# Side-chain preferences of a nanobody directed at an ArsC family protein

The target is an ArsC family protein from Alphaproteobacteria. The site considered here combines a helical surface, where acidic side chains lie among leucines and alanines, with a largely hydrophobic group of strand residues and nearby loops.

Target sequence: MSMAATMKNNLTIYALKTCDSSKKAISSLRVAGHEVLVVDVRADGVSDDLLASWLALHGADVMINRKSTTWRNFDEATKAESPLALLRAHPTLMKRPVIVDGDHVHVGWGKDVQTAFSI

The binder is a nanobody (VHH) of 117 residues, with this starting sequence: QLQLVESGGGLVQAGGSMRLSCAASGSITYYLVGWHRQAPGKQRELVAAIFGDGTYYDDSVKGRFTISRDNTKNTVYLQMNSLKVEDTAVYYCARINVFGHPVEIYWGQGTQVTVSS

Residues are numbered sequentially along each chain, without an antibody numbering scheme. Each variant is made from, and compared with, the best design so far, called the template. All structures and outcomes are computed rather than measured, and differences in binding express how a structure prediction model judges each interface.

## 1. Positions 32 and 95

The first variant combines L to D at position 32, in CDR1, with R to S at position 95, in CDR3. Binder L32 rests against target S53, while binder R95 has no consistent contact with the target.

Following these changes, the complex is predicted to be far less stable. No reliable pose emerges. An aspartate near target D49 could be repelled, and losing the arginine could disturb the base of CDR3, but the two effects cannot be separated. The starting design remains the template.

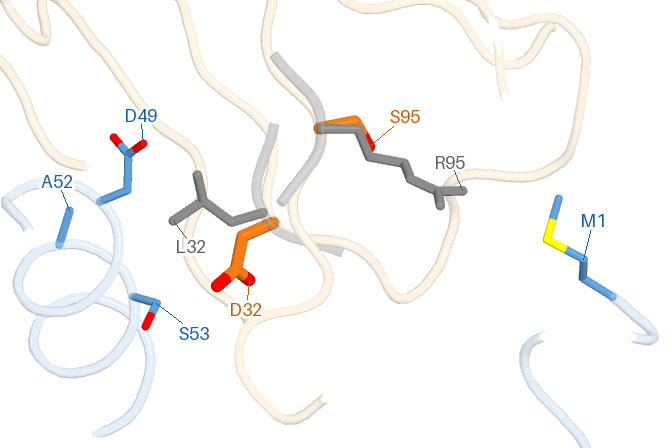
L to D at position 32 and R to S at position 95 are laid onto the template's pose, with old side chains in gray, new ones in orange, and target M1, D49, A52 and S53 in blue. Throughout, dashed lines are the polar contacts of just the one model drawn; only those that persist from model to model count as bonds in the text.

## 2. Position 96

The change is I to H at position 96, in CDR3, where the isoleucine lies against target D49.

This variant's predicted affinity sinks below that of the template, and the change is dropped. The binder cannot be placed with confidence. Although histidine can hydrogen-bond to a carboxylate, its flat, polar ring may fit poorly in a space occupied by a branched aliphatic group.

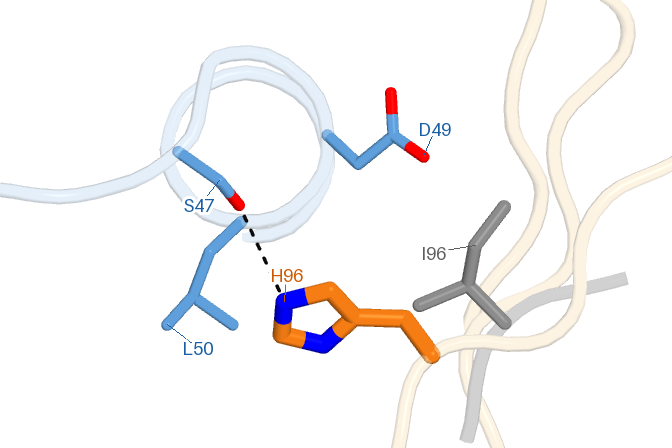
I to H at position 96 is shown with target S47, D49 and L50.

## 3. Position 103

This variant carries V to F at position 103. The CDR3 valine only grazes target Y14 and L50.

With phenylalanine, the modelled affinity for the target falls, so valine stays. The pose is too uncertain to assign contacts, but a rigid aromatic ring may be more than this space can accommodate.

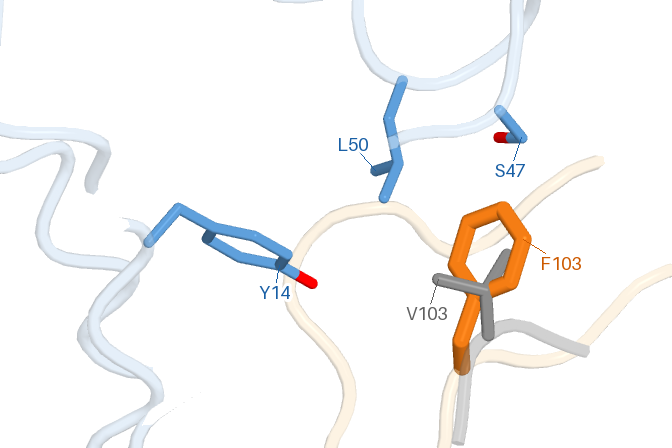
V to F at position 103 is shown with target Y14, S47 and L50.

## 4. Position 54

In CDR2, G to S at position 54 replaces a glycine that lies just within reach of target A56.

The expected effect on affinity is strongly detrimental, and glycine is retained. No dependable binding geometry is found. Even a small side chain may crowd the target helix, or the loop may need a backbone conformation that glycine adopts more easily than other residues.

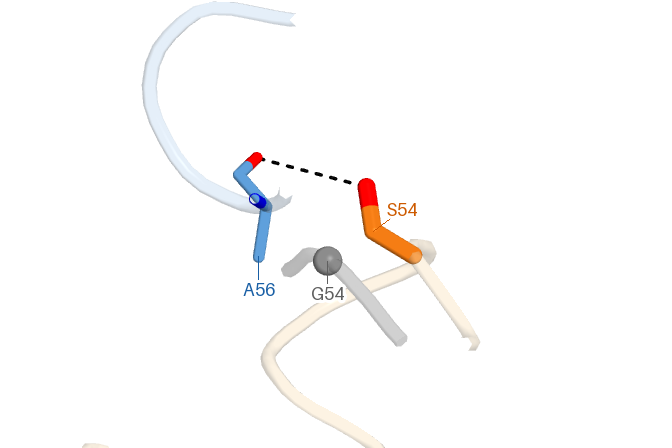
G to S at position 54 is shown beside target A56.

## 5. Position 103

The change V to L at position 103 again replaces the valine at the fringe of target Y14 and L50.

Computed against the template, the outcome is positive for binding. Leucine makes full contact with target L50. Its extra carbon plausibly closes a gap between hydrophobic side chains without the bulk of phenylalanine. This variant becomes the template.

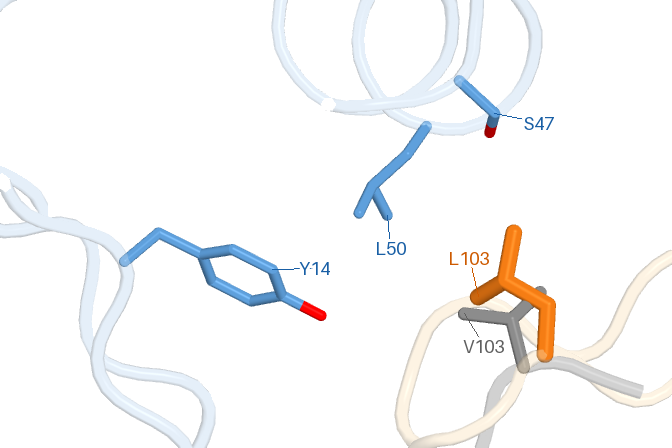
V to L at position 103 is shown with target Y14, S47 and L50.

## 6. Position 51

This variant carries F to I at position 51, in CDR2. The phenylalanine lies against target S53 and L57.

Following the change, the modelled complex is much more stable, and isoleucine is carried forward. It keeps the contact with target L57 and gives up S53. Elsewhere, binder Y56 gains target L55, while binder H101 loses target T12. The smaller side chain may let CDR2 settle more comfortably on the helix, so that part of the benefit arises at a neighbouring residue.

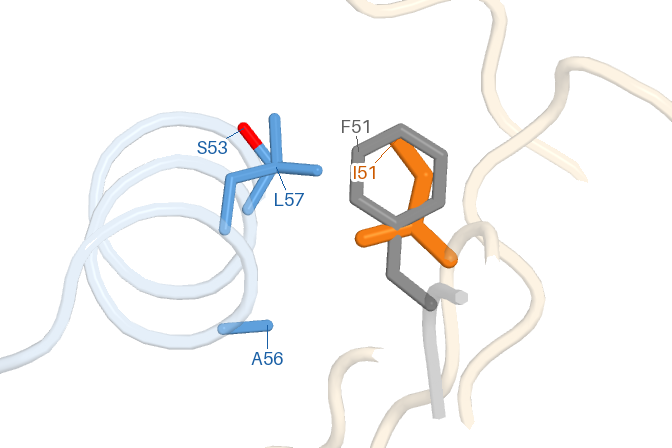
F to I at position 51 is shown with target S53, A56 and L57.

## 7. Position 99

The change F to Y at position 99 adds a hydroxyl to a CDR3 ring that contacts target V100, D103 and V105.

The variant's predicted affinity stays about level with that of the template. Tyrosine keeps these partners and also meets target G102. The shared aromatic ring probably does the useful work, with little added by the hydroxyl. The template keeps phenylalanine.

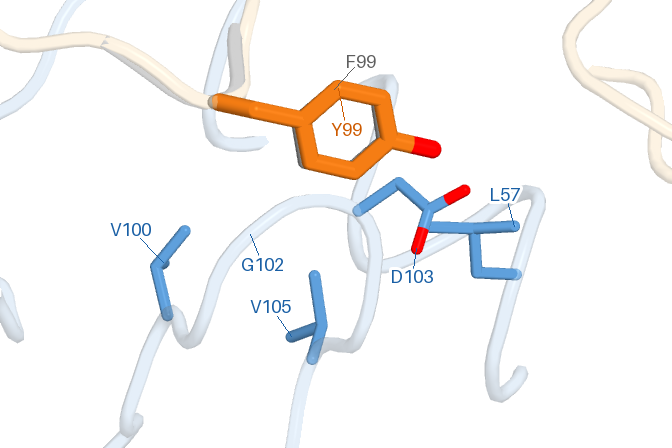
F to Y at position 99 is shown with target L57, V100, G102, D103 and V105.

## 8. Positions 32 and 99

Here L to Y at position 32 accompanies F to V at position 99. Binder L32 touches target D49 and S53, and binder F99 touches target V100, D103 and V105.

With both changes, the computed affinity falls, and neither is kept. The tyrosine retains the leucine's partners, adds target A52 and hydrogen-bonds to target D49. The valine contacts target V100 and G102 but misses D103 and V105. Binder Y30 gains target D103, while binder D59 and V98 lose target S82 and S53, respectively. Loss of the ring at position 99 may outweigh the new hydrogen bond, although the bulky tyrosine could also be responsible.

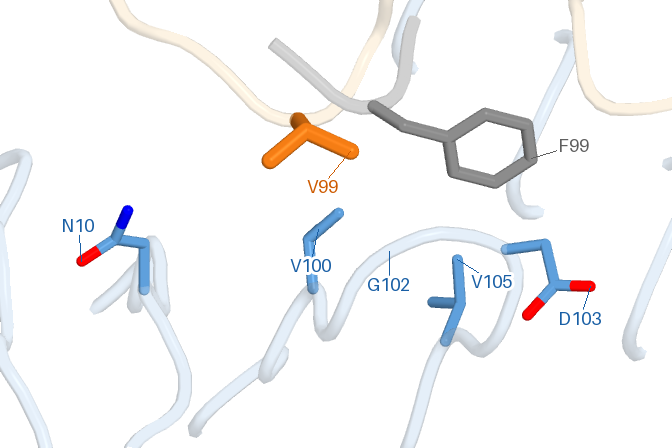
F to V at position 99 is shown with target N10, V100, G102, D103 and V105.

## 9. Position 103

The change L to F at position 103 replaces the leucine that sits against target L50.

The predicted effect on affinity is severely detrimental, and leucine stays. Phenylalanine still contacts target L50, but binder H101 loses target V39. Together with variant 3, this suggests that the ring fits only at the expense of the surrounding CDR3 loop.

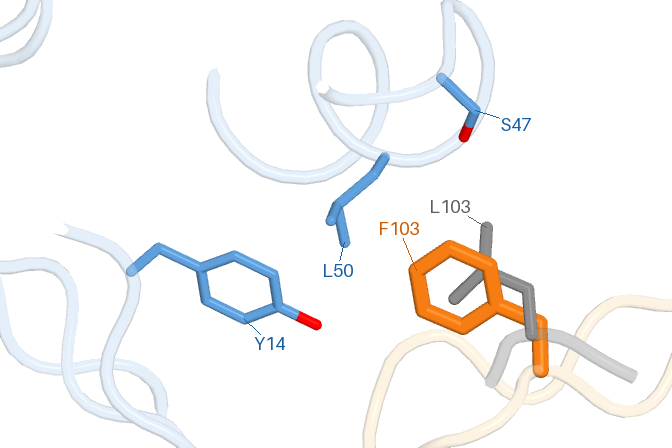
L to F at position 103 is shown with target Y14, S47 and L50.

## 10. Position 105

Toward the end of CDR3, I to S at position 105 replaces a residue in marginal contact with target D49.

Relative to the template, the computed outcome is essentially flat for binding. Serine has no persistent partner on the target, which suggests that the isoleucine's glancing contact contributes little. The template is unchanged.

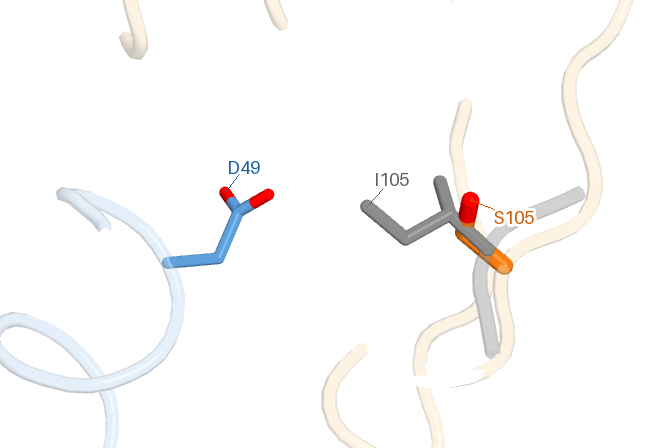
I to S at position 105 is shown beside target D49.

## 11. Position 30

In CDR1, Y to F at position 30 removes the hydroxyl from a ring that brushes target D103.

Following this change, the complex is predicted to be about equally stable. Phenylalanine lies more fully against target D103, but a nonpolar ring probably gains little from an acidic loop residue. Tyrosine is retained.

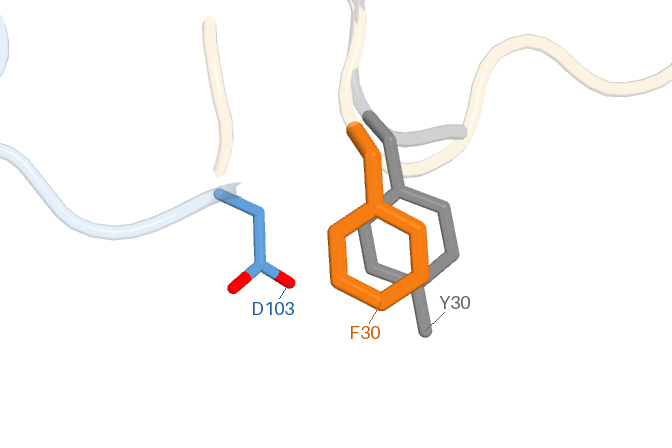
Y to F at position 30 is shown beside target D103.

## 12. Position 101

This variant carries H to W at position 101. The CDR3 histidine rests on the target strand residues L37 and V39.

Its modelled affinity sinks far below that of the template, so histidine stays. No trustworthy pose is obtained. The fused rings of tryptophan may be too broad to fit between CDR3 and the strands.

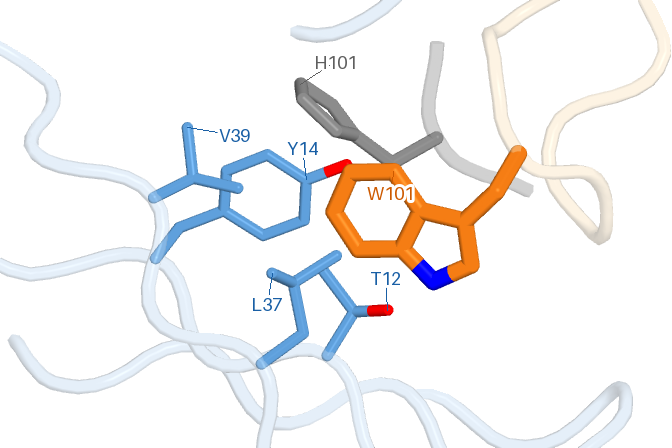
H to W at position 101 is laid onto the template's pose, with target T12, Y14, L37 and V39.

## 13. Positions 101 and 103

The changes are H to Y at position 101 and L to P at position 103. The histidine contacts target L37 and V39, and the leucine contacts target L50.

With this pair, the predicted affinity stays roughly where it was, and the template is kept. Tyrosine preserves the histidine's contacts and extends to target T12 and Y14, while proline still meets target L50. Both changes may be neutral, or wider coverage of the strands may offset a cost of proline.

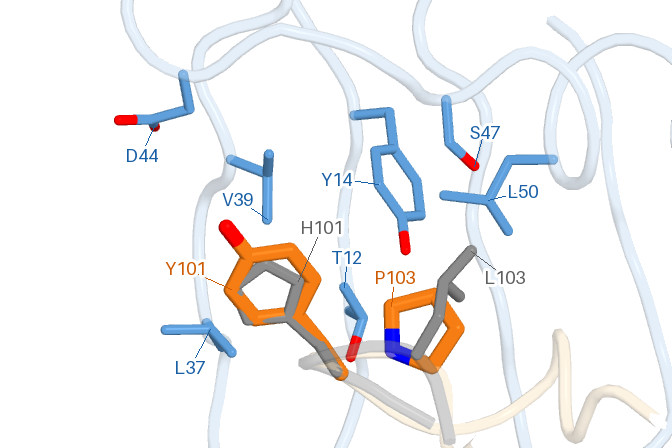
H to Y at position 101 and L to P at position 103 are shown with target T12, Y14, L37, V39, D44, S47 and L50.

## 14. Positions 54 and 103

This variant pairs G to Y at position 54 with L to E at position 103. The glycine skims target A56, and the leucine leans on target L50.

The expected effect on affinity is strongly detrimental, and both changes are discarded. The binder's placement is uncertain. Either change could account for the result, since tyrosine adds bulk where even serine is disfavored, and glutamate puts a charge beside a hydrophobic partner on an already acidic helix.

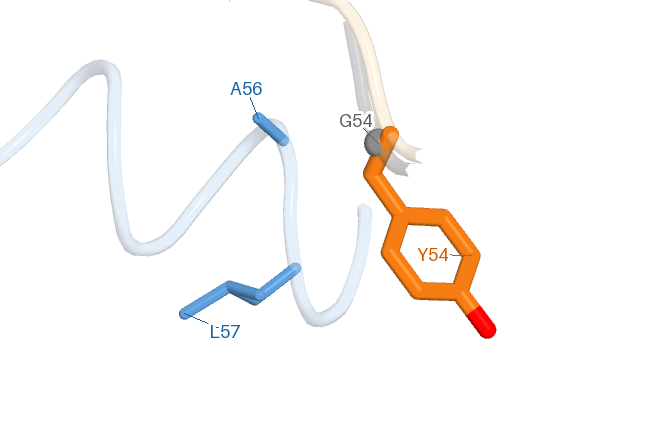
G to Y at position 54 is laid onto the template's pose, with target A56 and L57.

## 15. Position 54

The single change G to N at position 54 replaces the same glycine at the edge of target A56.

Computed against the template, the outcome is markedly negative for binding, and glycine remains. Asparagine contacts target A56 and L57, so the contacts alone do not explain the loss. As with serine, crowding or strain in the CDR2 backbone is a plausible cause.

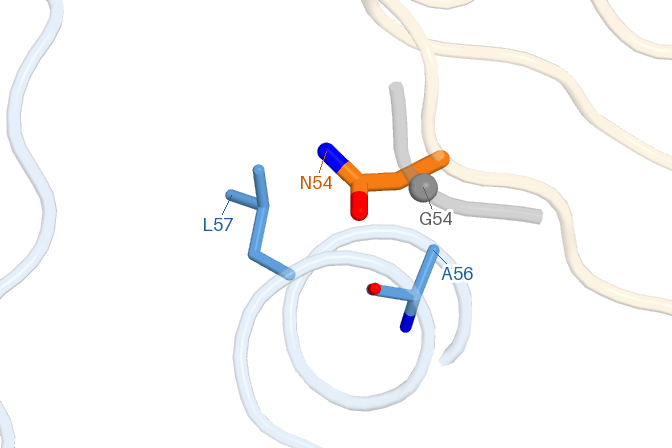
G to N at position 54 is shown with target A56 and L57.

## 16. Positions 51 and 56

Two CDR2 changes are combined, I to L at position 51 and Y to M at position 56. The isoleucine contacts target L57, and the tyrosine spans target A52, L55 and L84.

Following these changes, the modelled complex is far less stable, and neither is adopted. Leucine touches target S53 and L57, and methionine keeps the tyrosine's partners, but the pose shifts and binder H101 loses target V39. Side-chain shape in CDR2 appears to influence how the whole binder sits, though neither change can be singled out.

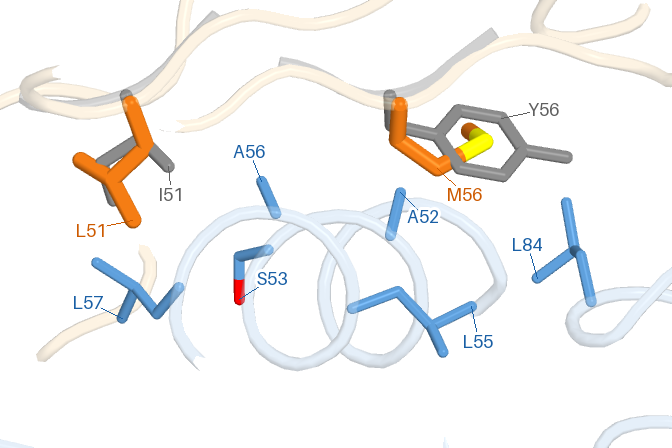
I to L at position 51 and Y to M at position 56 are shown with target A52, S53, L55, A56, L57 and L84.

## 17. Positions 100 and 105

Two CDR3 changes are combined, G to R at position 100 and I to Y at position 105. The glycine lightly touches target Y14, as the isoleucine does target D49.

The variant's predicted affinity rises above that of the template, and both changes are carried forward. Tyrosine lies against target D49 and hydrogen-bonds to it, whereas arginine still only grazes target Y14. Pairing a donor with the carboxylate is a likely source of the gain, but neither change is tested alone, and the arginine's charge may also help near this acidic site.

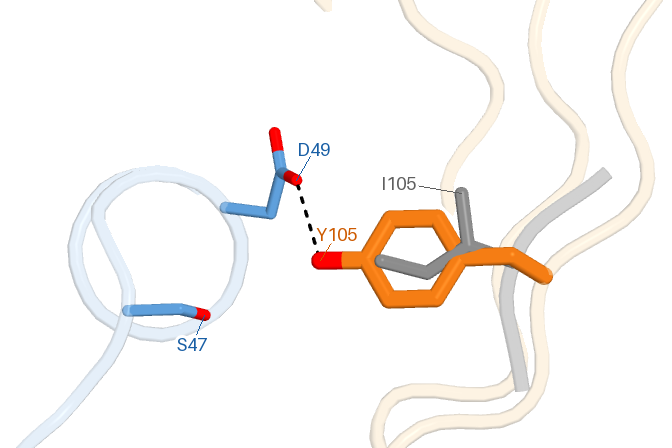
I to Y at position 105 is shown with target S47 and D49.

## 18. Positions 98 and 103

Also in CDR3, V to N at position 98 accompanies L to I at position 103. The valine contacts target S53, and the leucine contacts target L50.

With these changes, the computed affinity falls steeply, and the template stands. Asparagine makes only faint contact with target L50 and V100, as does isoleucine with target Y14, S47 and L50. Binder I51 gains target S53, but binder D59 and F99 lose target S82 and V105, respectively. A polar amide among hydrophobic residues, altered branching at position 103, or both may loosen the loop's fit.

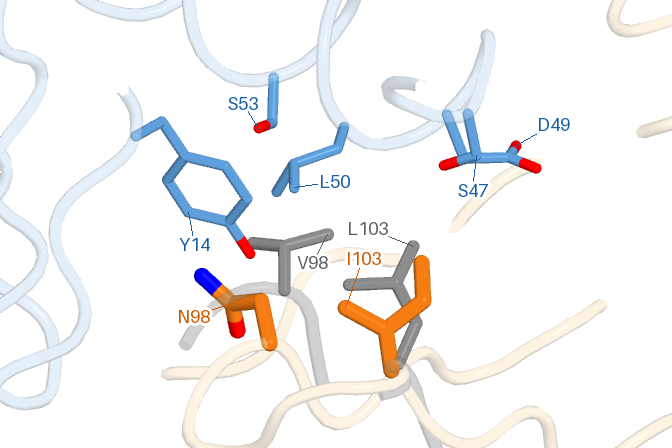
V to N at position 98 and L to I at position 103 are shown with target Y14, S47, D49, L50 and S53.

## 19. Position 99

The change F to R at position 99 replaces a ring that, in this template, covers target V100, G102, D103 and V105.

The predicted effect on affinity is detrimental, and phenylalanine stays. Arginine contacts only target V100 and G102, with no salt bridge to target D103. This patch seems to favor an aromatic surface over a complementary charge.

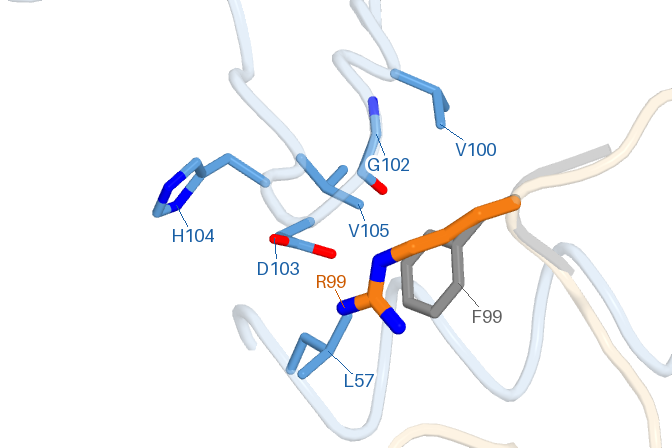
F to R at position 99 is shown with target L57, V100, G102, D103, H104 and V105.

## The best design and what the target favors

The best design is variant 17, which is predicted to bind far better than the start and has a confidently modelled interface. It carries F to I at position 51, G to R at position 100, V to L at position 103 and I to Y at position 105.

Final sequence: QLQLVESGGGLVQAGGSMRLSCAASGSITYYLVGWHRQAPGKQRELVAAIIGDGTYYDDSVKGRFTISRDNTKNTVYLQMNSLKVEDTAVYYCARINVFRHPLEYYWGQGTQVTVSS

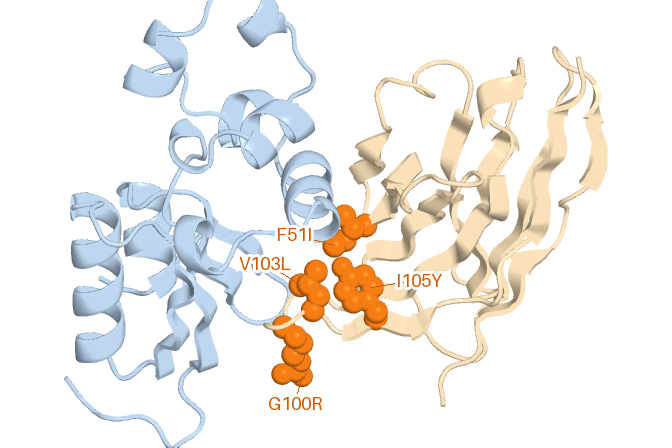
The whole final complex is shown with the target in pale blue, the binder in pale orange and the side chains that differ from the start as orange spheres.

On the helical surface, the predictions favor closely fitted aliphatic side chains, notably binder I51 against target L57 and binder L103 against target L50. Binder L32, I96 and V98 cover target D49 and S53, binder Y56 spans target A52, L55 and L84, and framework residue D59 meets target S82. Hydrogen-bond donors appear to suit target D49, which pairs with binder H36 and Y105, although the tyrosine's benefit is seen only together with binder R100.

On the strands and adjoining loop, the predictions favor single aromatic rings. Phenylalanine or tyrosine serves at binder position 99, and histidine at position 101, where tyrosine is tolerated alongside proline at 103.

The predictions also favor keeping glycine at binder position 54, and avoiding phenylalanine at 51 and 103, histidine at 96, arginine at 99 and tryptophan at 101. Paired changes argue more tentatively against acidic residues at binder positions 32 and 103, asparagine at 98 and valine at 99. Throughout the site, a side chain of suitable size and shape appears to matter more for predicted binding than one that simply touches more of the target.